How can an antibody hold a small helical surface where charged side chains lie among short hydrophobic patches and exposed backbone? Burying polar groups costs them their water, so a binder must offer partners in return. The target posing this problem is a helix-turn-helix transcriptional regulator from Bacillota.

Target sequence: MDKLRPESEDVMKNTKLIEARQRAGLTQVEVAQKVRVTPICYQRYEAGNRIPKADTAKLIAKALGSTVEELF

Starting antibody Fv: VH: EVQLVQSGAEVKKPGESLKISCKGSGYTSTNLYIGWVRQMPGKGLEWMGIINANIDFTRYSPSFQGQVTISADKSITTAYLQWSSLKASDTAMYYCARGGPRGGRGFAHWGQGTLVTVSS VL: DIVMTQTPLSSPVTLGQPASISCRSSQSLVGEVGNNFLYWLQQRPGQPPRLLIYEASNRASGVPDRFSGSGAGTDFTLKISRVEAEDVGVYYCMQNVNGIRTFGGGTKVEIK

Backbone model:
């Protein structure tokens, strides 16, 4: 199943995710390490280019002191 | 809703070890970070470091790296601050603090403080 | 470390009059999406610190509306519109833009 990804003008950053990470005082690399994804994969979550699977989303929410509903 | 209760005042001699505690109560699963702040007598606030045991994360202020150890129990309800060898200059009030909802809202909850006195 | 400089060191204020406290940072406190990671704390005599303002301008729960925060980037201000006796204490700014928190030196507010 192919995912369509809008090019630059239609891609919206996940500002809630970015804000939550910065409020937690974590770098993208630190979050990626803690939830066991590559930094590039995590960067794509923040850029809006990729949406994490449910299990990964739960781990991210836990690491950031937030909820899946709030972040995604 | 969240309460942070710290262990009692300590009077120690230089060279002794010490471990003080900060126990959280009240329900909140959304912000699991506990930080430590020092206030020397008559002085301002100094951030020492922070821990989130749920994700095995600890960060120290550069000024305190290697000077103290911050840890937490498995349940993450209690955080600890410890010295292997106290100095007279460690005499201070030590606070633990925790963020509010959505984490990182700048230490919305504070413990009552633990006075540590180190003297010969 | 990001250096936080507060002025004045001491602010004696007549009851009912305004007070204004300045905080300057050695580096920008602007986050990646435009928010400012600047916080104001109050410490009354003999008490632990209390959060007043988070992210430059947002009052924490239970903080009276006579307290307001403003500013951006490297320059921030805490204002008390009408100082009350309970406002006596030391006020600190704190930053967390990079996960290494630092405090200003504090400003003592007292009634003259």
């Amino acid at each position: 199943m192919d995912k369509l990804r809008p090019e630059s003008e239609d891609v919206m950053k996940n500002t809630k995710l970015i804000e939550a990470r910065q409020r937690a005082g974590l770098t993208q690399v630190e979050v990626a390490q803690k939830v066991r994804v590559t930094p590039i994969c995590y960067q794509r979550y923040e850029a809006g280019n990729r949406i994490p699977k449910a299990d990964t989303a739960k781990l991210i929410a836990k690491a950031l002191g937030s909820t899946v509903e709030e972040l995604f | 809703e969240v309460q942070l209760v710290q262990s009692g005042a300590e009077v120690k001699k230089p060279g002794e070890s010490l471990k003080i505690s900060c126990k959280g109560s009240g329900y909140t699963s959304t912000n699991l970070y506990i930080g430590w702040v020092r206030q020397m007598p008559g002085k301002g606030l100094e951030w020492m470091g922070i821990i989130n045991a749920n994700i095995d994360f600890t960060r120290y202020s550069p000024s305190f790296q290697g000077q103290v150890t911050i840890s937490a129990d498995k349940s993450i309800t209690t955080a600890y601050l410890q010295w292997s060898s106290l100095k007279a200059s460690d005499t201070a009030m030590y606070y633990c603090a925790r963020g509010g909802p959505r984490g990182g809202r700048g230490f919305a909850h504070w413990g009552q403080g633990t006075l540590v006195t180190v003297s010969s | 470390d990001i250096v936080m400089t507060q002025t004045p060191l001491s602010s004696p204020v007549t009851l009912g009059q305004p007070a204004s406290i300045s905080c300057r940072s050695s580096q920008s406190l602007v986050g990646e999406v435009g928010n400012n990671f600047l916080y104001w704390l109050q410490q009354r005599p003999g008490q632990p610190p209390r959060l007043l303002i988070y992210e430059a301008s947002n009052r924490a729960s239970g903080v009276p509306d006579r307290f307001s925060g403003s500013g951006a980037g490297t320059d921030f201000t805490l204002k008390i519109s009408r100082v009350e006796a309970e406002d006596v204490g030391v006020y600190y700014c704190m930053q967390n833009v990079n996960g290494i928190r630092t405090f200003g030196g504090g400003t003592k507010v007292e009634i003259k």

All structures and outcomes here are computed predictions, not laboratory measurements. Numbering is sequential along each chain, and antibody residues are marked heavy or light.

The first candidate, heavy Ile55→Leu + Arg59→Trp, underperforms the starting design in silico. Heavy Ile55 originally rests on target Ala63, while heavy Arg59 forms a salt bridge with target Glu30 and a hydrogen bond to the Gly25 backbone. The variant cannot be placed reliably, but losing that charge pair is a plausible cost.

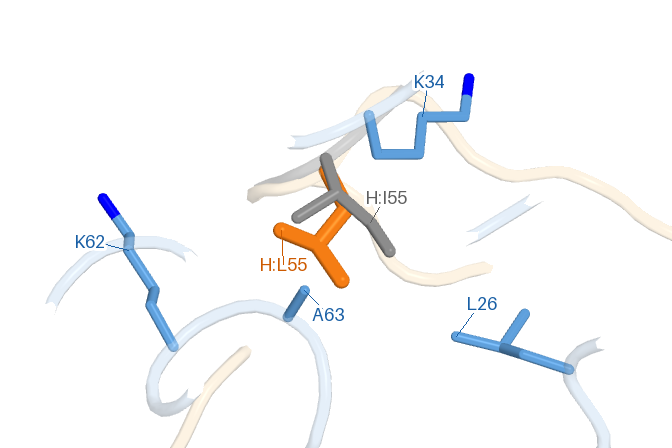
Heavy Ile55→Leu is overlaid on the earlier pose near target Lys34 and Ala63, with the old side chain gray, the new one orange and the target blue. In every panel, a dashed line is a polar contact in that particular model; the text counts only contacts that most of the models share.

Heavy Pro101→Phe + light Asn98→Gln is predicted to be harmless but brings no gain, so it is not kept. Neither original residue engages the target steadily, and afterward only light Gln98 grazes target Gly25.

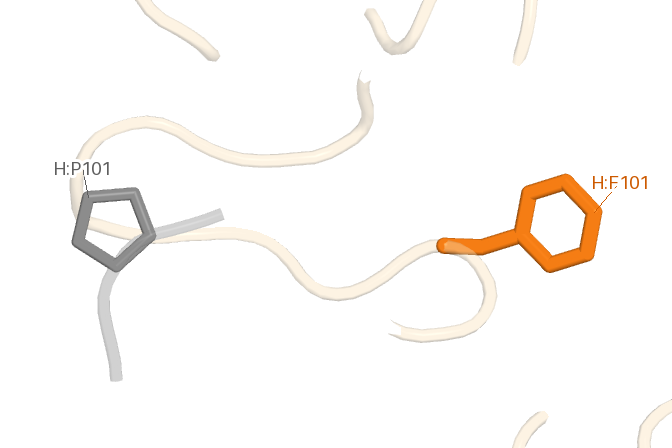
Heavy Pro101→Phe is shown in the new pose, with no target residue near enough to draw.

Heavy Asn31→Ser + Asp56→Glu + Phe57→Ser is predicted to be harmful. Heavy Asn31 only brushes target Gly65, but the heavy Asp56 backbone bonds to target Lys34 and heavy Phe57 covers target Leu26. The new arrangement is uncertain, though serine probably leaves that leucine exposed.

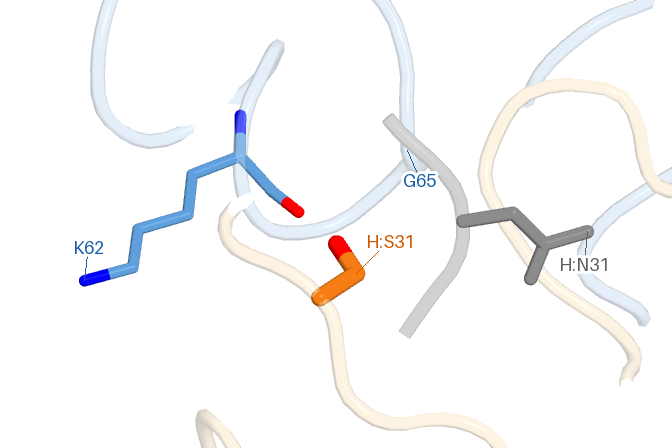
Heavy Asn31→Ser is overlaid near target Lys62 and Gly65.

Light Gly31→Glu + Glu32→Asp underperforms in silico. Light Gly31 skims target Gln22, while light Glu32 lies against target Ile18 and Gln22 and pairs with Arg21. No dependable structure emerges; aspartate may be too short, or the loop may need glycine's flexibility.

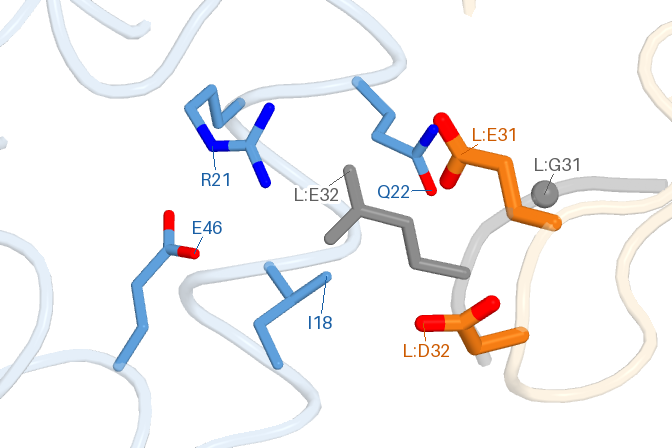
Light Gly31→Glu + Glu32→Asp is overlaid near target Ile18, Arg21, Gln22 and Glu46.

With heavy Asp56→Lys + Gly103→Ala, the predicted effect is harmful. Heavy Gly103 scarcely meets target Gly65, and heavy Asp56 sits by target Lys34. A second lysine there could be repelled, although the new contacts are unresolved.

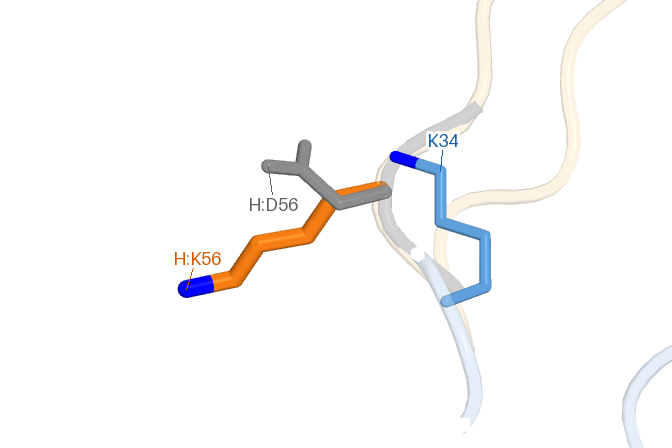
Heavy Asp56→Lys is overlaid beside target Lys34.

Heavy Thr30→Lys + Arg102→Tyr underperforms the starting design in silico. Heavy Thr30 has no stable contact, and heavy Arg102 leans on target Glu70 near the positive Lys16 and Arg23. Tyrosine might be expected to ease that repulsion, so these contacts do not readily explain the loss.

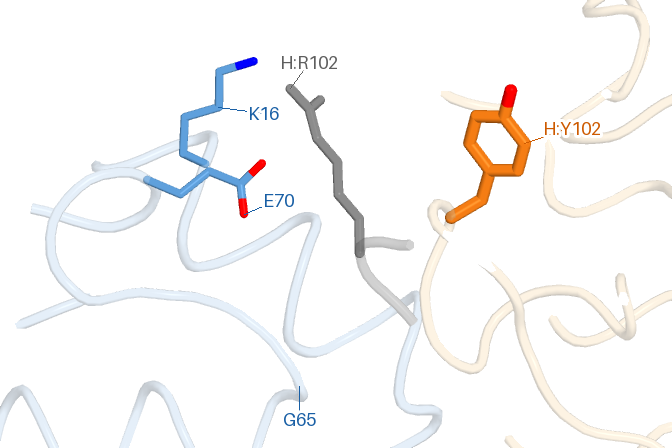
Heavy Arg102→Tyr is overlaid near target Lys16, Gly65 and Glu70.

The pair heavy Arg59→Trp + Gly103→Thr is predicted to be harmful. Tryptophan cannot replace the salt bridge to target Glu30, and threonine adds a branched side chain near target Gly65. Without a trustworthy structure, either could be responsible.

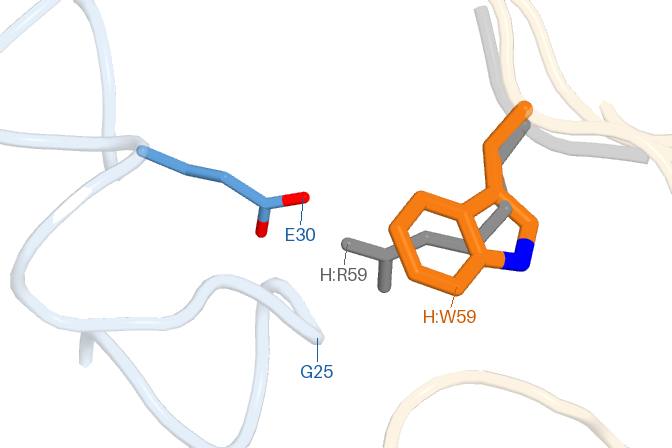
Heavy Arg59→Trp is overlaid near target Gly25 and Glu30.

In silico, heavy Asn52→Thr + Ile55→Leu underperforms. Both original residues meet target Ala63, the asparagine only faintly, and the heavy Ile55 backbone bonds to target Lys34. Altered branching may disturb this loop's fit, but the variant's placement is unclear.

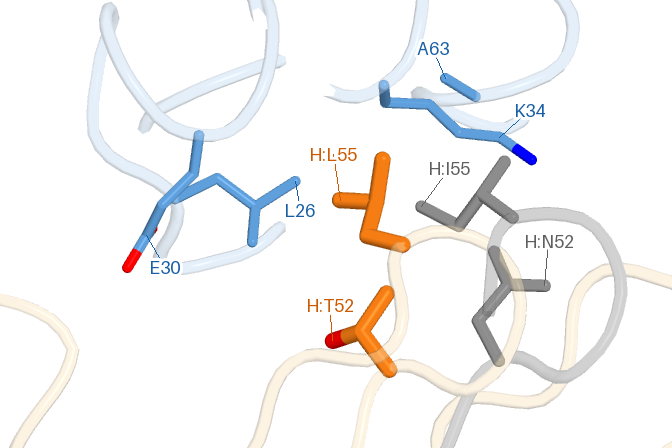
Heavy Asn52→Thr + Ile55→Leu appears with target Leu26, Glu30, Lys34 and Ala63.

Heavy Arg102→Tyr + light Glu32→Leu is predicted to be harmful and yields no reliable complex. Leucine removes a negative charge near target Glu46, but also forfeits the salt bridge to target Arg21. That may be a poor trade, though the tyrosine could also contribute.

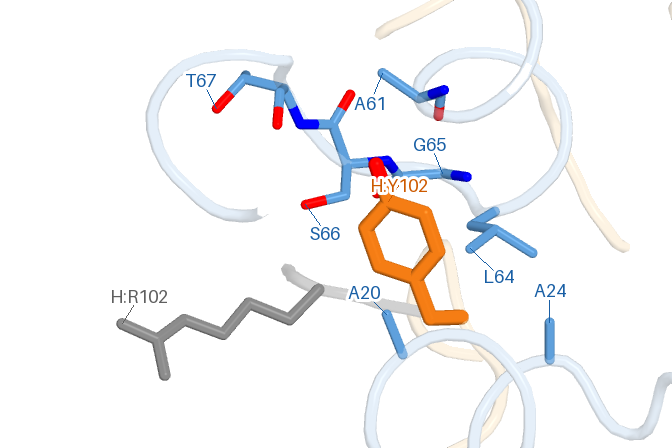
Heavy Arg102→Tyr is overlaid near target Ala20, Ala24, Gly65 and Ser66.

Heavy Ile55→Leu + Asp56→Glu + Phe57→Ile is predicted to be harmful. The original stretch meets target Leu26, Lys34 and Ala63, while the new contacts are uncertain. Each mutation preserves charge or hydrophobic character, which suggests that shape matters here.

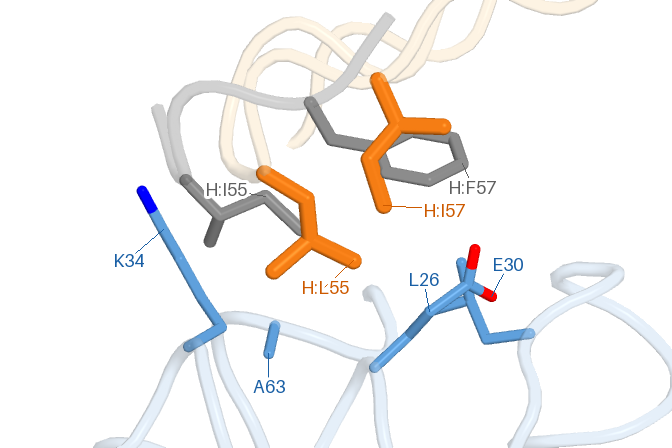
Heavy Ile55→Leu + Phe57→Ile appears with target Leu26, Glu30, Lys34 and Ala63.

The candidate heavy Arg102→Val + light Phe37→Lys underperforms in silico. Light Phe37 originally lies across target Gln22 and Arg23. The new geometry is unknown, but lysine would put like charge beside that arginine, and valine might not reach target Glu70.

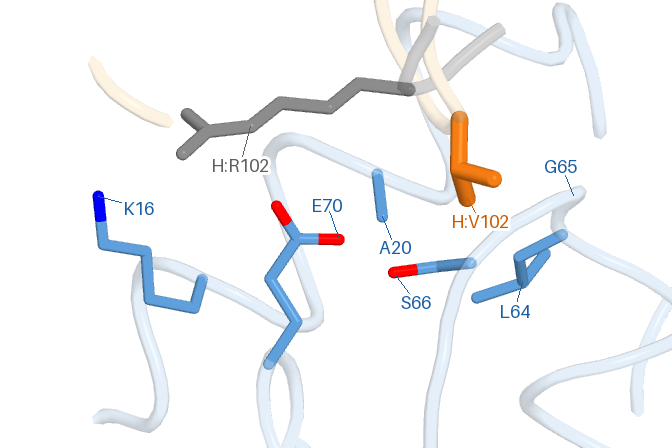
Heavy Arg102→Val is overlaid near target Lys16, Gly65 and Glu70.

Heavy Ile55→Gln + Phe57→Asp + light Val33→Asn is predicted to be harmful. The heavy residues originally cover target Ala63 and Leu26, and light Val33 nestles among target Thr15, Ile18 and Glu19. No clear placement results, perhaps because the polar replacements are costly to bury.

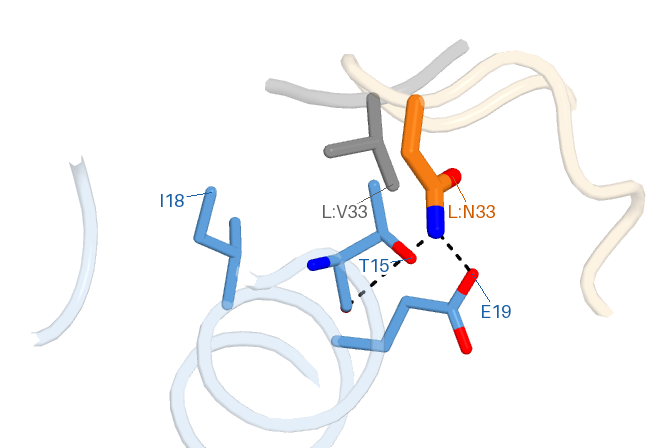
Light Val33→Asn appears with target Thr15, Ile18 and Glu19.

With heavy Gly103→Asp + light Val33→His, the antibody underperforms in silico. Aspartate adds charge near target Gly65, and histidine may fit poorly where valine meets target Ile18. The structure is too uncertain to separate these possibilities.

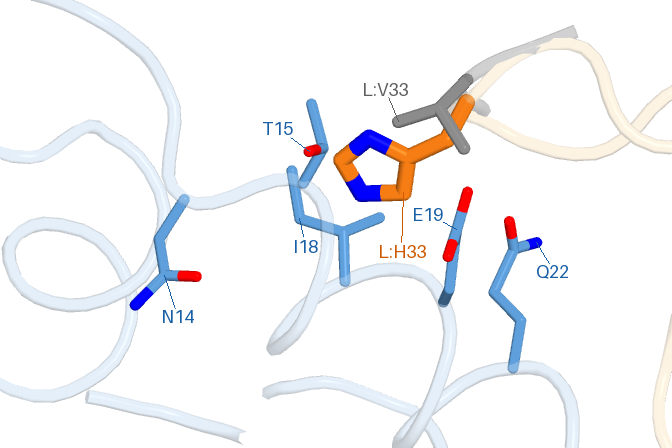
Light Val33→His is overlaid near target Thr15, Ile18, Glu19 and Gln22.

Heavy Pro101→Phe + light Val97→Ile is predicted to be helpful and becomes the best design so far. Phenylalanine brushes target Gly65 where proline has no lasting contact, and isoleucine skims target Gln22 just as valine does. Such faint contacts do not explain the gain. The same phenylalanine brings no benefit alongside light Gln98, so its partner mutation seems to matter.

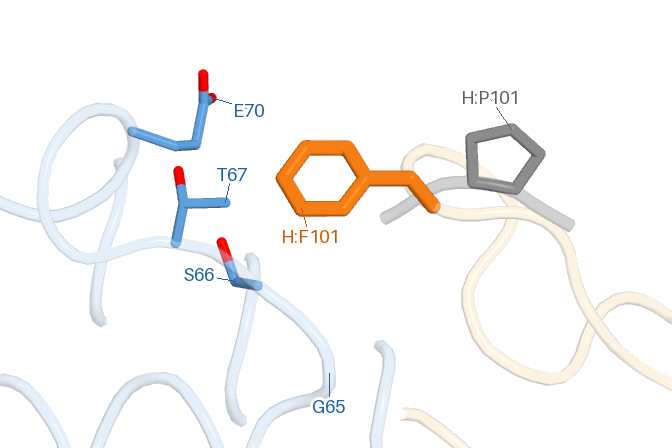
Heavy Pro101→Phe appears with target Gly65, Ser66, Thr67 and Glu70.

Heavy Asn52→Tyr + Thr58→Ile + light Asn98→Gln outperforms that design in silico, and all three mutations are carried forward. Heavy Asn52 only grazes target Lys62 and Ala63, whereas tyrosine lies against target Ala24 and Leu26 and hydrogen bonds to the Ala24 backbone. This may outweigh the loss of the heavy Ile55 and Asp56 backbone bonds to target Lys34. Heavy Ile58 and light Gln98 make no stable contact, but could contribute indirectly.

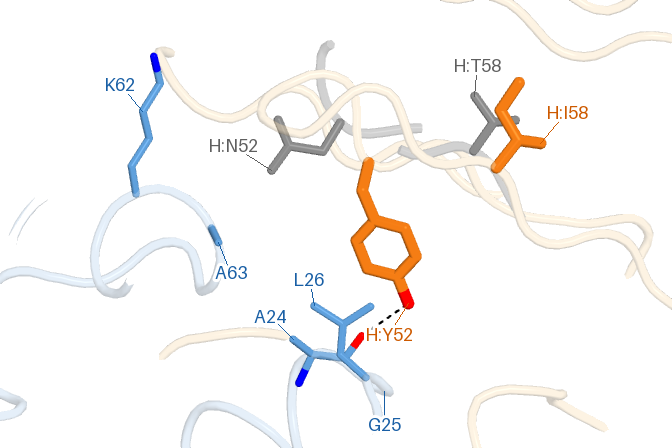
Heavy Asn52→Tyr + Thr58→Ile appears with target Ala24, Leu26, Lys62 and Ala63.

Adding heavy Arg102→Lys + light Ala60→Glu is predicted to be helpful, and both are kept. By this stage heavy Arg102 rests on target Ser66 and forms a salt bridge with Glu70. Lysine holds neither contact, and light position 60 has no steady partner before or after, so the contacts leave the improvement unexplained.

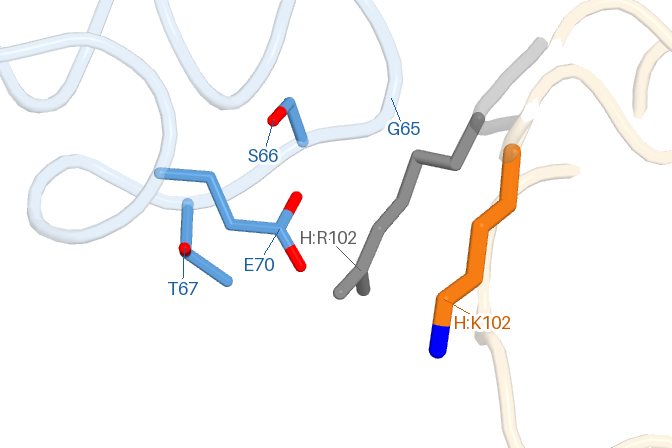
Heavy Arg102→Lys appears with target Gly65, Ser66, Thr67 and Glu70.

Light Glu55→Ala + Ile97→Leu underperforms the best design so far by a wide margin in silico and cannot be positioned reliably. Light Glu55 forms a salt bridge with target Arg23, while light Ile97 merely brushes target Gln22. The lost charge pair is the likelier cause, although neither mutation is tested alone.

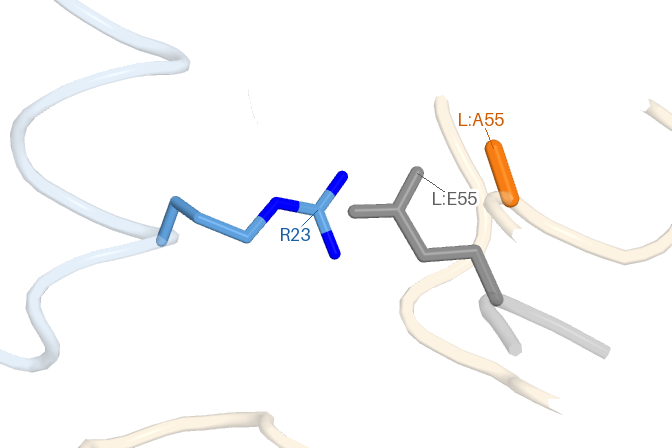
Light Glu55→Ala appears beside target Arg23.

Heavy Tyr33→Met + Tyr52→Asn is predicted to be harmless, offers no advantage and is not kept. Methionine gives up the tyrosine's packing and hydrogen bond at target Gly65 and only grazes Ala24. Asparagine trades contacts with target Ala24 and Leu26 for a bond to the Ala63 backbone, and the heavy Ile55 backbone regains its bond to target Lys34. These exchanges may roughly cancel.

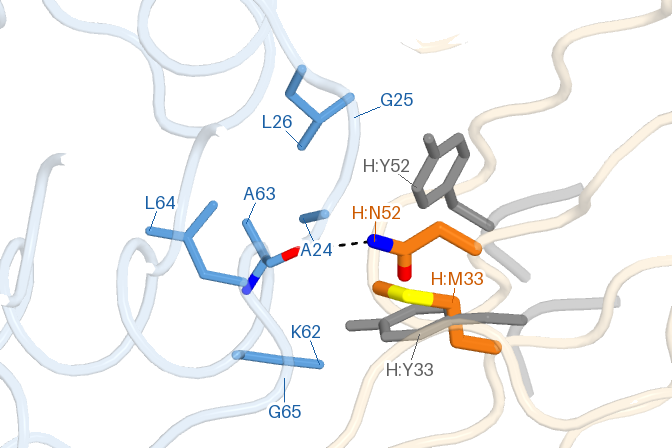
Heavy Tyr33→Met + Tyr52→Asn appears with target Ala24, Leu26, Ala63 and Gly65.

The best design overall carries heavy Asn52→Tyr + Thr58→Ile + Pro101→Phe + Arg102→Lys and light Ala60→Glu + Val97→Ile + Asn98→Gln. It far outperforms the starting design in silico, though its interface is predicted with only moderate confidence.

Final antibody Fv: VH: EVQLVQSGAEVKKPGESLKISCKGSGYTSTNLYIGWVRQMPGKGLEWMGIIYANIDFIRYSPSFQGQVTISADKSITTAYLQWSSLKASDTAMYYCARGGFKGGRGFAHWGQGTLVTVSS VL: DIVMTQTPLSSPVTLGQPASISCRSSQSLVGEVGNNFLYWLQQRPGQPPRLLIYEASNRESGVPDRFSGSGAGTDFTLKISRVEAEDVGVYYCMQNIQGIRTFGGGTKVEIK

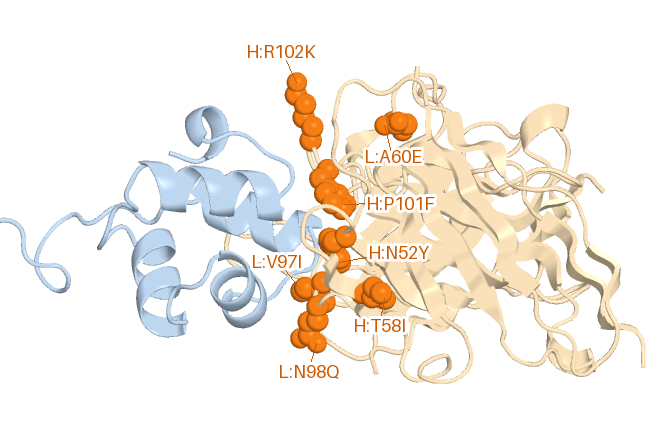
The whole final complex shows the target in pale blue and the antibody in pale orange, with mutated side chains as orange spheres.

The predictions favor a binder that answers the target's charges: arginine at heavy 59 for target Glu30, and glutamates at light 32 and 55 for target Arg21 and Arg23. Around these pairs they favor closely fitted nonpolar side chains, with heavy Ile55 and Phe57 over target Leu26, Lys34 and Ala63, light Val33 against target Ile18, and light Phe37 and heavy Phe101 along target Gln22 to Ala24. Exposed target backbone takes hydrogen bonds from heavy Tyr33, Tyr52 and Asn54, although methionine and asparagine together serve about as well as the two tyrosines.

Because the mutations come in groups, the cautions are inferences. The predictions disfavor removing those three salt bridges, making the nonpolar contacts polar, placing lysine beside the target's positive residues, reshaping heavy 55 to 57, and enlarging heavy Gly103.